The site on Leucine rich repeat containing 20, from Clupeocephala, is a largely helical surface where alanines, valines and a methionine lie among charged and polar side chains, with a loop alongside. A binder has to cover the nonpolar patches without stranding the polar groups away from water or a partner. Here the candidate is a 70-residue minibinder that meets the site mainly through its first and third helices.

Target sequence: MTRTQRSSYSGKMAEAVANVARRINATVEEGKDSLDLSNCKLISFPEGVFKVLRSVSGNIQFITLADNEMKAISSKFFSTFTQLRELDLRGNVLTKLPDAVGEMEHLTSINLANNSFSDFPDKLTEIASLERIDLEGNSITEIPLEKLSAMPALKWLNVKSNPLDSNTQAALQSPHKFEILSTTGS

Starting binder: VSERFFEDLEKIHKEVMEIAEKDPSLNEKQLKKIYDDKAKGLKLSDFERDVKDLMFDGVMPFVQKMRAAQ

Computed backbone of the complex, before any changes:
Amino acid sequence: MTRTQRSSYSGKMAEAVANVARRINATVEEGKDSLDLSNCKLISFPEGVFKVLRSVSGNIQFITLADNEMKAISSKFFSTFTQLRELDLRGNVLTKLPDAVGEMEHLTSINLANNSFSDFPDKLTEIASLERIDLEGNSITEIPLEKLSAMPALKWLNVKSNPLDSNTQAALQSPHKFEILSTTGS
Amino acid sequence: VSERFFEDLEKIHKEVMEIAEKDPSLNEKQLKKIYDDKAKGLKLSDFERDVKDLMFDGVMPFVQKMRAAQ
């Protein structure tokens, strides 16, 4: 059924919303420990997701929201998915994380590549379980190396393709107890 | 929840977006009521009602984007 550009636009958006709902329904019905909402044109995490997932949110360990249009993620997201181990937020337009992210007790990996961070999200340094942080392709100029070095589980940090200032670049050349990717080469 | 359920709500979603386009004065509460009234004929379970509400949450960002573009 062919329509005007307006009709096609409305049909396309209604389909996108239905696809999100289908993915969430599949997580509930199949008892999945993962939620894949990647490439869903999300501007924000839908509030209705919390209600639909309330009986299974404690089982979810892996969430991808990659390649959406999200500007923010709420504190409620982190207080709901308390068992989260891996979070993929790459390819959004995030500029900050809520303080609640620091309360994640099981999070081992977070991907924030290709977002719009200009400040390092310092609350990540409060996550004792965190092993891997990917911040490639942001607009970060300074990195809190002292706080990062104090993290008990951190093994890997990627800050390639960030406009790091000269002091930070110099500090990154010193040996660290975790792997840091900051420039081309090693 | 069956594929028919999603197809039915997708149609209702399209109708609500068209109503919102034609009447910019309708706020989120008013659009929610229109959406819920249209969905009454589906005789939804409690879980299906939660999914219906989730799908409405997806409507408002598109309505806001559409109105901002005018």
């Amino acid at each position: 059924m062919t329509r005007t550009q307006r009709s096609s636009y409305s049909g396309k958006m209604a389909e996108a919303v239905a696809n999100v709902a289908r993915r969430i329904n599949a997580t509930v019905e199949e008892g999945k420990d993962s939620l894949d909402l990647s490439n869903c044109k999300l501007i924000s995490f839908p509030e209705g997701v919390f209600k639909v997932l309330r009986s299974v949110s404690g089982n979810i360990q892996f969430i991808t929201l990659a390649d959406n249009e999200m500007k923010a993620i709420s504190s409620k997201f982190f207080s709901t998915f308390t068992q989260l181990r891996e979070l993929d937020l790459r390819g959004n337009v995030l500029t900050k994380l809520p303080d609640a992210v620091g309360e994640m007790e099981h999070l081992t990996s977070i991907n924030l590549a290709n977002n719009s961070f200009s400040d390092f999200p310092d609350k990540l340094t409060e996550i004792a379980s965190l092993e891997r942080i990917d911040l490639e392709g942001n607009s970060i100029t300074e990195i809190p190396l002292e706080k990062l070095s104090a993290m008990p589980a951190l093994k890997w940090l990627n800050v390639k393709s960030n406009p790091l200032d000269s002091n930070t670049q110099a500090a990154l050349q010193s040996p660290h107890k975790f792997e840091i990717l900051s420039t081309t080469g090693s | 929840v069956s594929e028919r359920f999603f197809e039915d709500l997708e149609k209702i979603h399209k109708e609500v977006m068209e109503i919102a386009e034609k009447d910019p004065s309708l706020n989120e509460k008013q659009l929610k009521k229109i959406y819920d009234d249209k969905a009454k004929g589906l005789k939804l379970s409690d879980f299906e009602r939660d999914v219906k509400d989730l799908m409405f949450d997806g409507v408002m960002p598109f309505v806001q984007k559409m109105r901002a573009a005018q």

All structures and binding effects described here are computed, not measured. Each round tests a substitution on the template, the best design so far.

## Round 1: M17Y

The M17Y variant is predicted to bind the target far better, and it becomes the template. In binder helix 1, methionine touches only target M13, whereas tyrosine also reaches Y9 and S10. The broad ring probably covers this stretch of helix more fully. Elsewhere, binder V59 gains contact with target M13 and V17, and binder K65 forms a salt bridge with target E69.

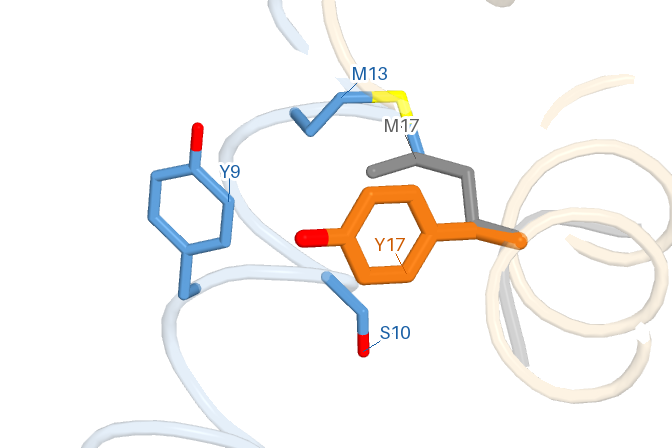
M17Y beside target Y9, S10 and M13, with the old side chain in gray, the new one in orange and target residues in blue. In every panel, a dashed line is a polar contact in that particular model; the text goes by what most predictions agree on, which may be fewer bonds.

## Round 2: E10W

The model says E10W greatly weakens the interface, so the template keeps E10. This helix 1 glutamate lies against target A14 and A18 and pairs with R22. Tryptophan instead meets target M13 and A14. Despite some new contacts elsewhere, binder F6 loses target N25, and binder H13 loses target A14 and V17. The bulky indole may be forcing its neighbours to shift.

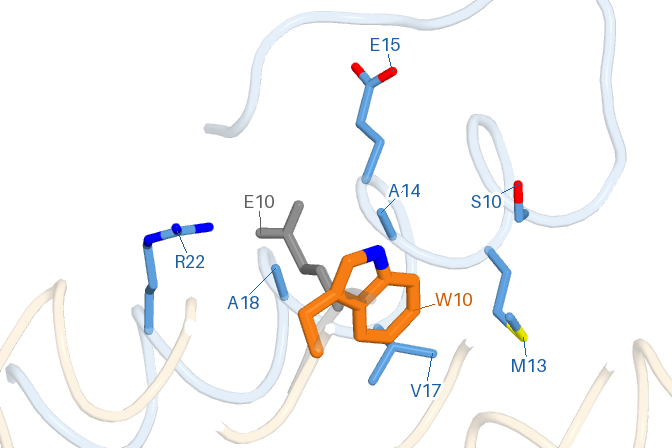
E10W with target M13, A14, A18 and R22.

## Round 3: V1Y

For V1Y, predicted binding moves sharply downward, and valine stays. At the binder's N-terminus, both residues touch target N25 and make a backbone hydrogen bond to E29, and tyrosine also leans on E29. Farther away, binder F62 gains target Y9, but binder H13 loses target A14 and V17, and binder V59 loses V17 too. The cost may come from a change in how the binder sits, since the local contacts do not explain it.

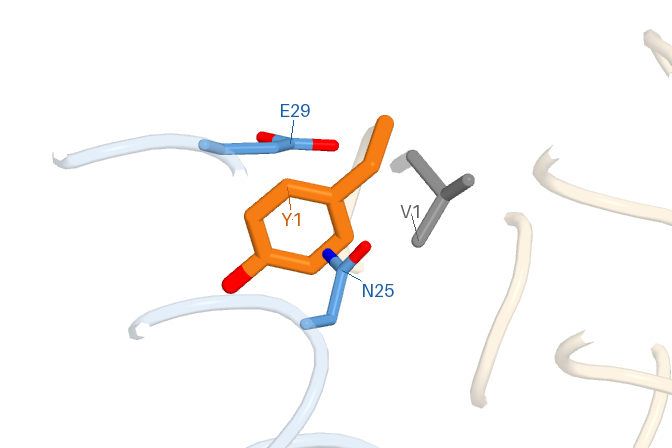
V1Y with target N25 and E29.

## Round 4: V51L

The V51L variant is expected to bind better and is carried forward. In binder helix 3, valine touches target V52; leucine keeps that contact and extends to N25. Its extra carbon plausibly bridges the space between two target helices. Binder H13 also gains contact with target A18 and a hydrogen bond to the backbone of A14.

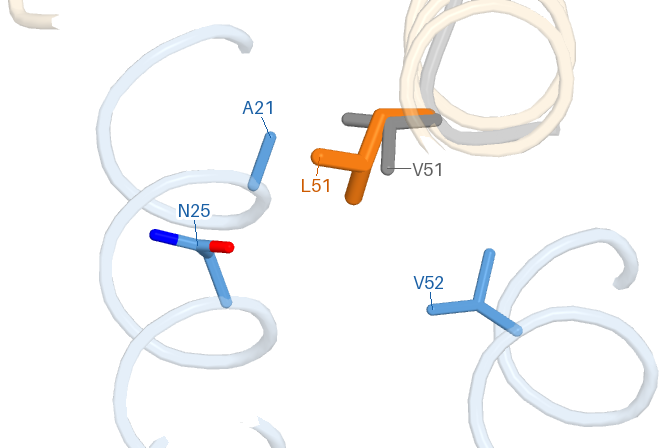
V51L with target A21, N25 and V52.

## Round 5: H13A

In the model, H13A strengthens the interface, and it joins the template. The helix 1 histidine hydrogen-bonds to the backbone of target A14 and rests against A14, V17 and A18, while alanine only grazes M13 and A14. Binder F62 gains target K41. One reading is that a polar ring fits this nonpolar patch poorly, costing more in crowding or lost hydration than its hydrogen bond repays.

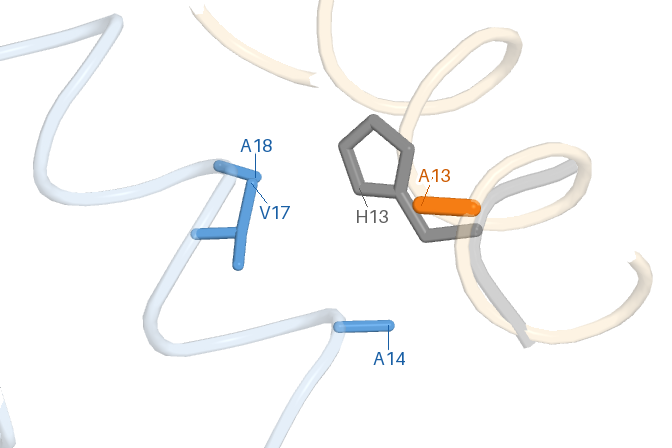
H13A with target A14, V17 and A18.

## Round 6: V59A

With V59A, predicted binding shows no real movement, and the template is unchanged. The helix 3 valine contacts target M13 and V17, whereas alanine hardly reaches V17. Those valine contacts appear to contribute little.

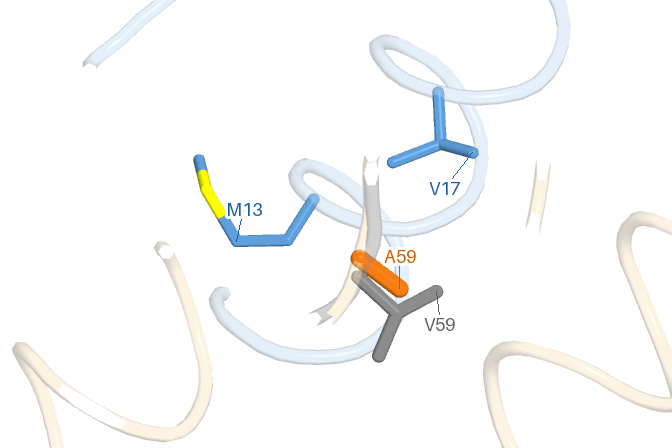
V59A with target M13 and V17.

## Round 7: P61N

The P61N variant is computed to bind better and becomes the template. Proline in binder helix 3 rests on I43 in the target loop. Asparagine hydrogen-bonds to the backbone of target K41 and I43 and touches L42. Its amide probably helps by satisfying exposed backbone groups, and removing proline may also relax the helix.

Nearby contacts shift as well. Binder L54 trades target A21 for P46, binder F62 gains target A16, and binder V59 leaves target M13 and V17.

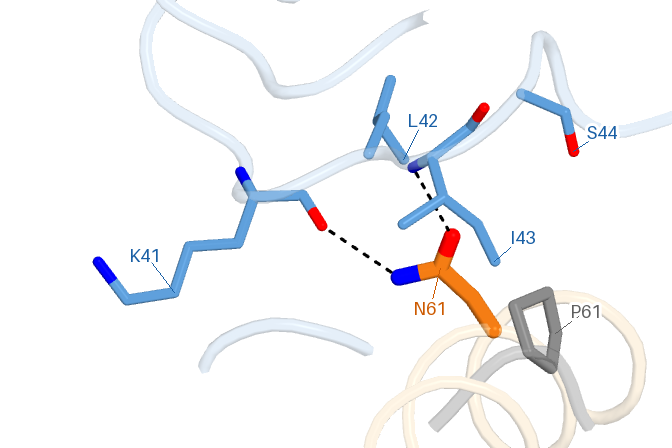
P61N with target K41, L42, I43 and S44.

## Round 8: D57N

The model says D57N leaves the interface about as strong, so D57 remains. Both side chains hydrogen-bond from binder helix 3 to the backbone of target G48. The negative charge seems unnecessary for that job.

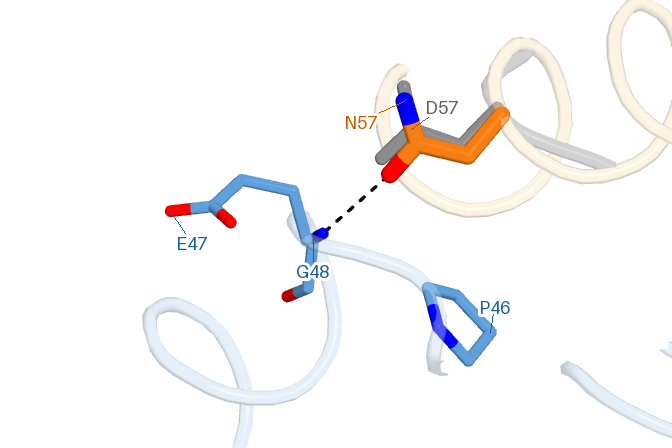
D57N with target P46, E47 and G48.

## Round 9: M55F

For M55F, predicted binding stays level, and methionine is retained. Either residue at this helix 3 position covers target V17, A18 and A21. The patch apparently accepts a flexible chain or an aromatic ring, and the ring finds no additional partner.

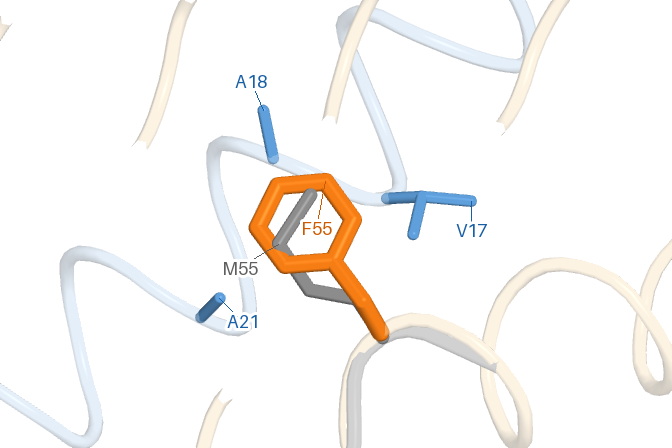
M55F with target V17, A18 and A21.

## Round 10: E3Y

The E3Y variant is predicted to bind about equally well and is not adopted. Glutamate near the start of binder helix 1 forms a salt bridge with target R22, while tyrosine makes no lasting contact. Binder L51 picks up target A21. The salt bridge may be worth little, as is common where water competes for both charges.

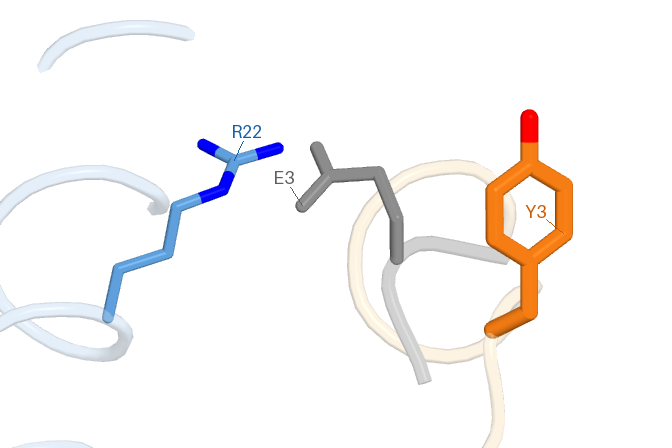
E3Y with target R22.

## Round 11: E10L

In the model, E10L leaves binding much as it is, and the template keeps glutamate. Leucine lies against target A14, E15 and A18, just as E10 does in the current template. This suggests that the position works through its carbon chain, with little dependence on charge.

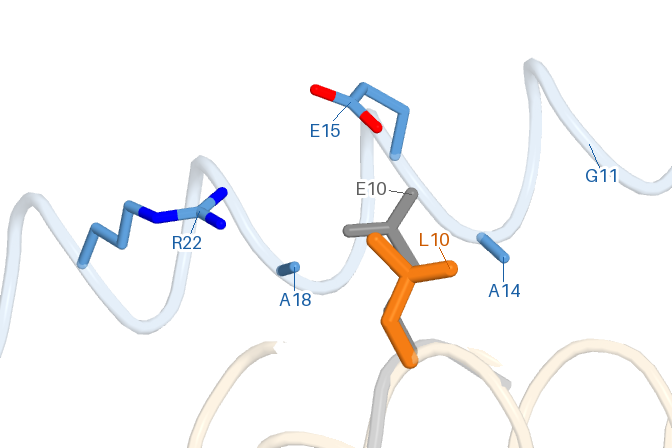
E10L with target A14, E15 and A18.

## Round 12: E10Q

With E10Q, predicted binding holds steady, and the template stands. Glutamine preserves glutamate's shape and its contacts with target A14, E15 and A18. Removing the negative charge near target E15 brings no evident benefit, so any repulsion there is probably mild.

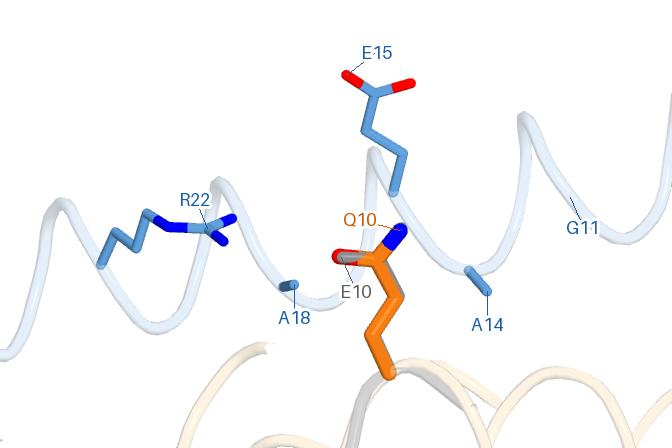
E10Q with target A14, E15 and A18.

## Round 13: D50W

The D50W variant is expected to bind far worse and is set aside. Aspartate in binder helix 3 touches target K51 and forms salt bridges with K51 and R54. Tryptophan lies against target K51 and V52 but cannot pair with a charge. Binder N61 also loses its hydrogen bond to target I43, and binder K65 loses contact with the same residue. Both the missing charge and the added bulk could be responsible, and this variant does not separate them.

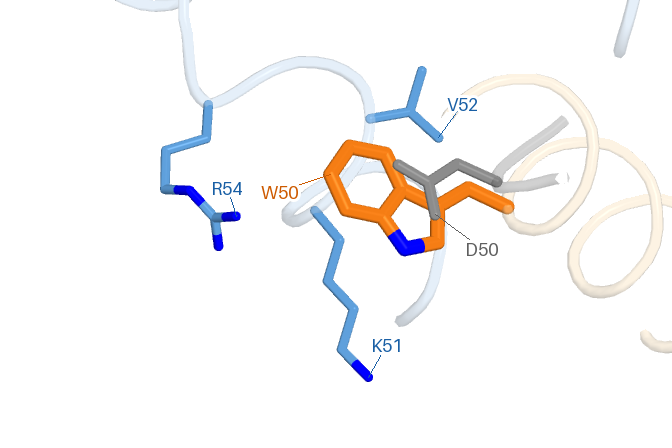
D50W with target K51, V52 and R54.

## Round 14: E10T

The model says E10T has little effect on interface strength, so E10 stays. Threonine keeps target A14 but gives up E15 and A18, while binder L51 gains target A21. With glutamate, leucine, glutamine and threonine all comparable, excess size is the likeliest reason for the tryptophan result at this position.

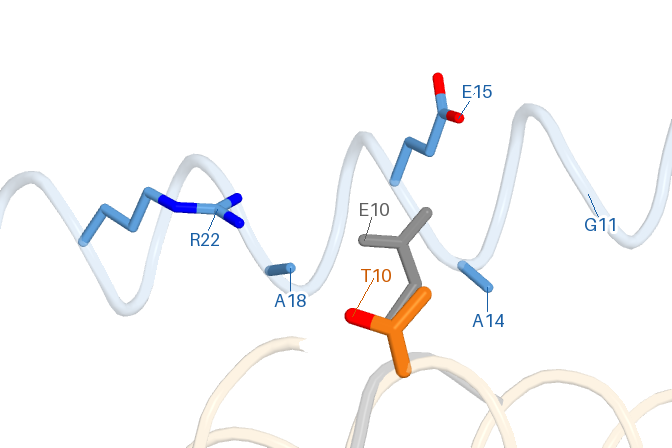
E10T with target A14, E15 and A18.

## Round 15: E3Q

For E3Q, predicted binding is essentially flat, and the substitution is not kept. The salt bridge to target R22 gives way to a glancing contact. Together with E3Y, this suggests that the charge pair is dispensable.

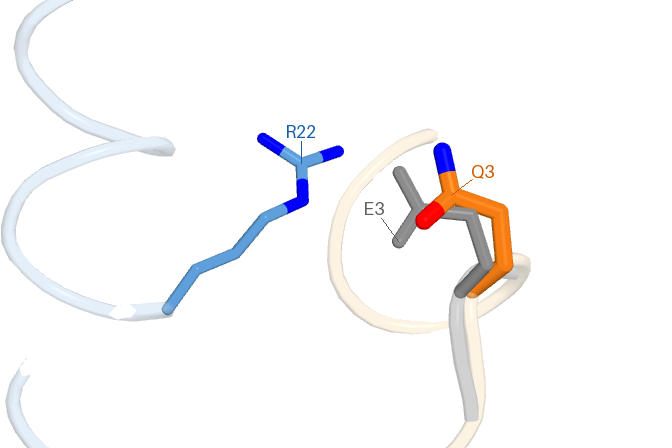
E3Q with target R22.

## Round 16: K14E

The K14E variant is computed to bind about as well as the template, which keeps K14. Both residues lie against target S10 and G11 from binder helix 1, and glutamate adds a hydrogen bond to S10. These uncharged partners seem indifferent to the charge reversal, and the new bond may merely replace one to water.

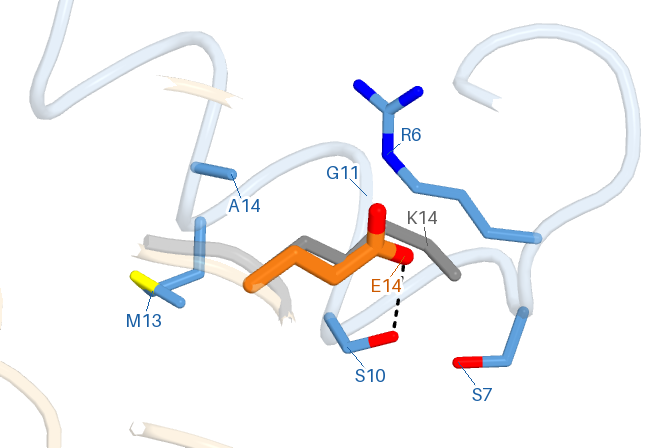
K14E with target S10 and G11.

## The best design and what the target favors

The best design carries H13A/M17Y/V51L/P61N. It is predicted to bind far better than the starting binder, and its interface is modelled with confidence.

Final sequence: VSERFFEDLEKIAKEVYEIAEKDPSLNEKQLKKIYDDKAKGLKLSDFERDLKDLMFDGVMNFVQKMRAAQ

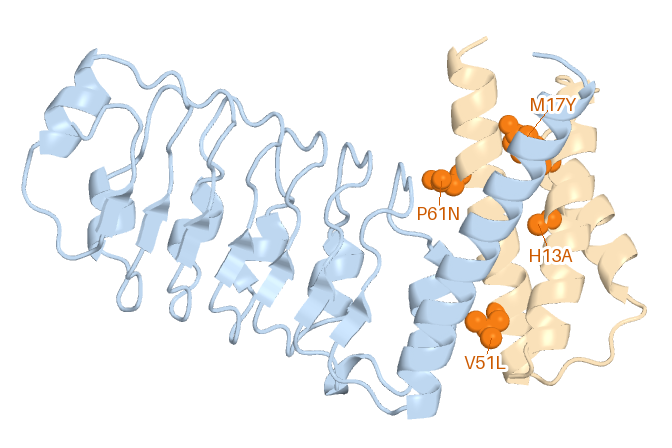
The whole final complex, with the target in pale blue, the binder in pale orange and the side chains that differ from the start as orange spheres.

The predictions favor nonpolar coverage of the target helices, with polar partners for the loop backbone and the basic patch. On binder helix 1, the largest gain comes from tyrosine at 17, spanning target Y9, S10 and M13, while position 13 does better with a small alanine than with histidine. On helix 3, they favor leucine at 51 against target N25 and V52, asparagine at 61 for the backbone of target K41 and I43, and aspartate at 50 beside target K51 and R54.

Binder F6, F47, L54 and F62 supply further hydrophobic contacts, though their importance is untested, and position 55 accepts methionine or phenylalanine. Binder positions 3, 14, 57 and 59 tolerate the alternatives tried, and position 10 accepts small or medium side chains of varied polarity. The predictions argue against tyrosine at binder position 1 and tryptophan at 10 or 50, where each large ring finds a local contact but comes with losses elsewhere in the interface.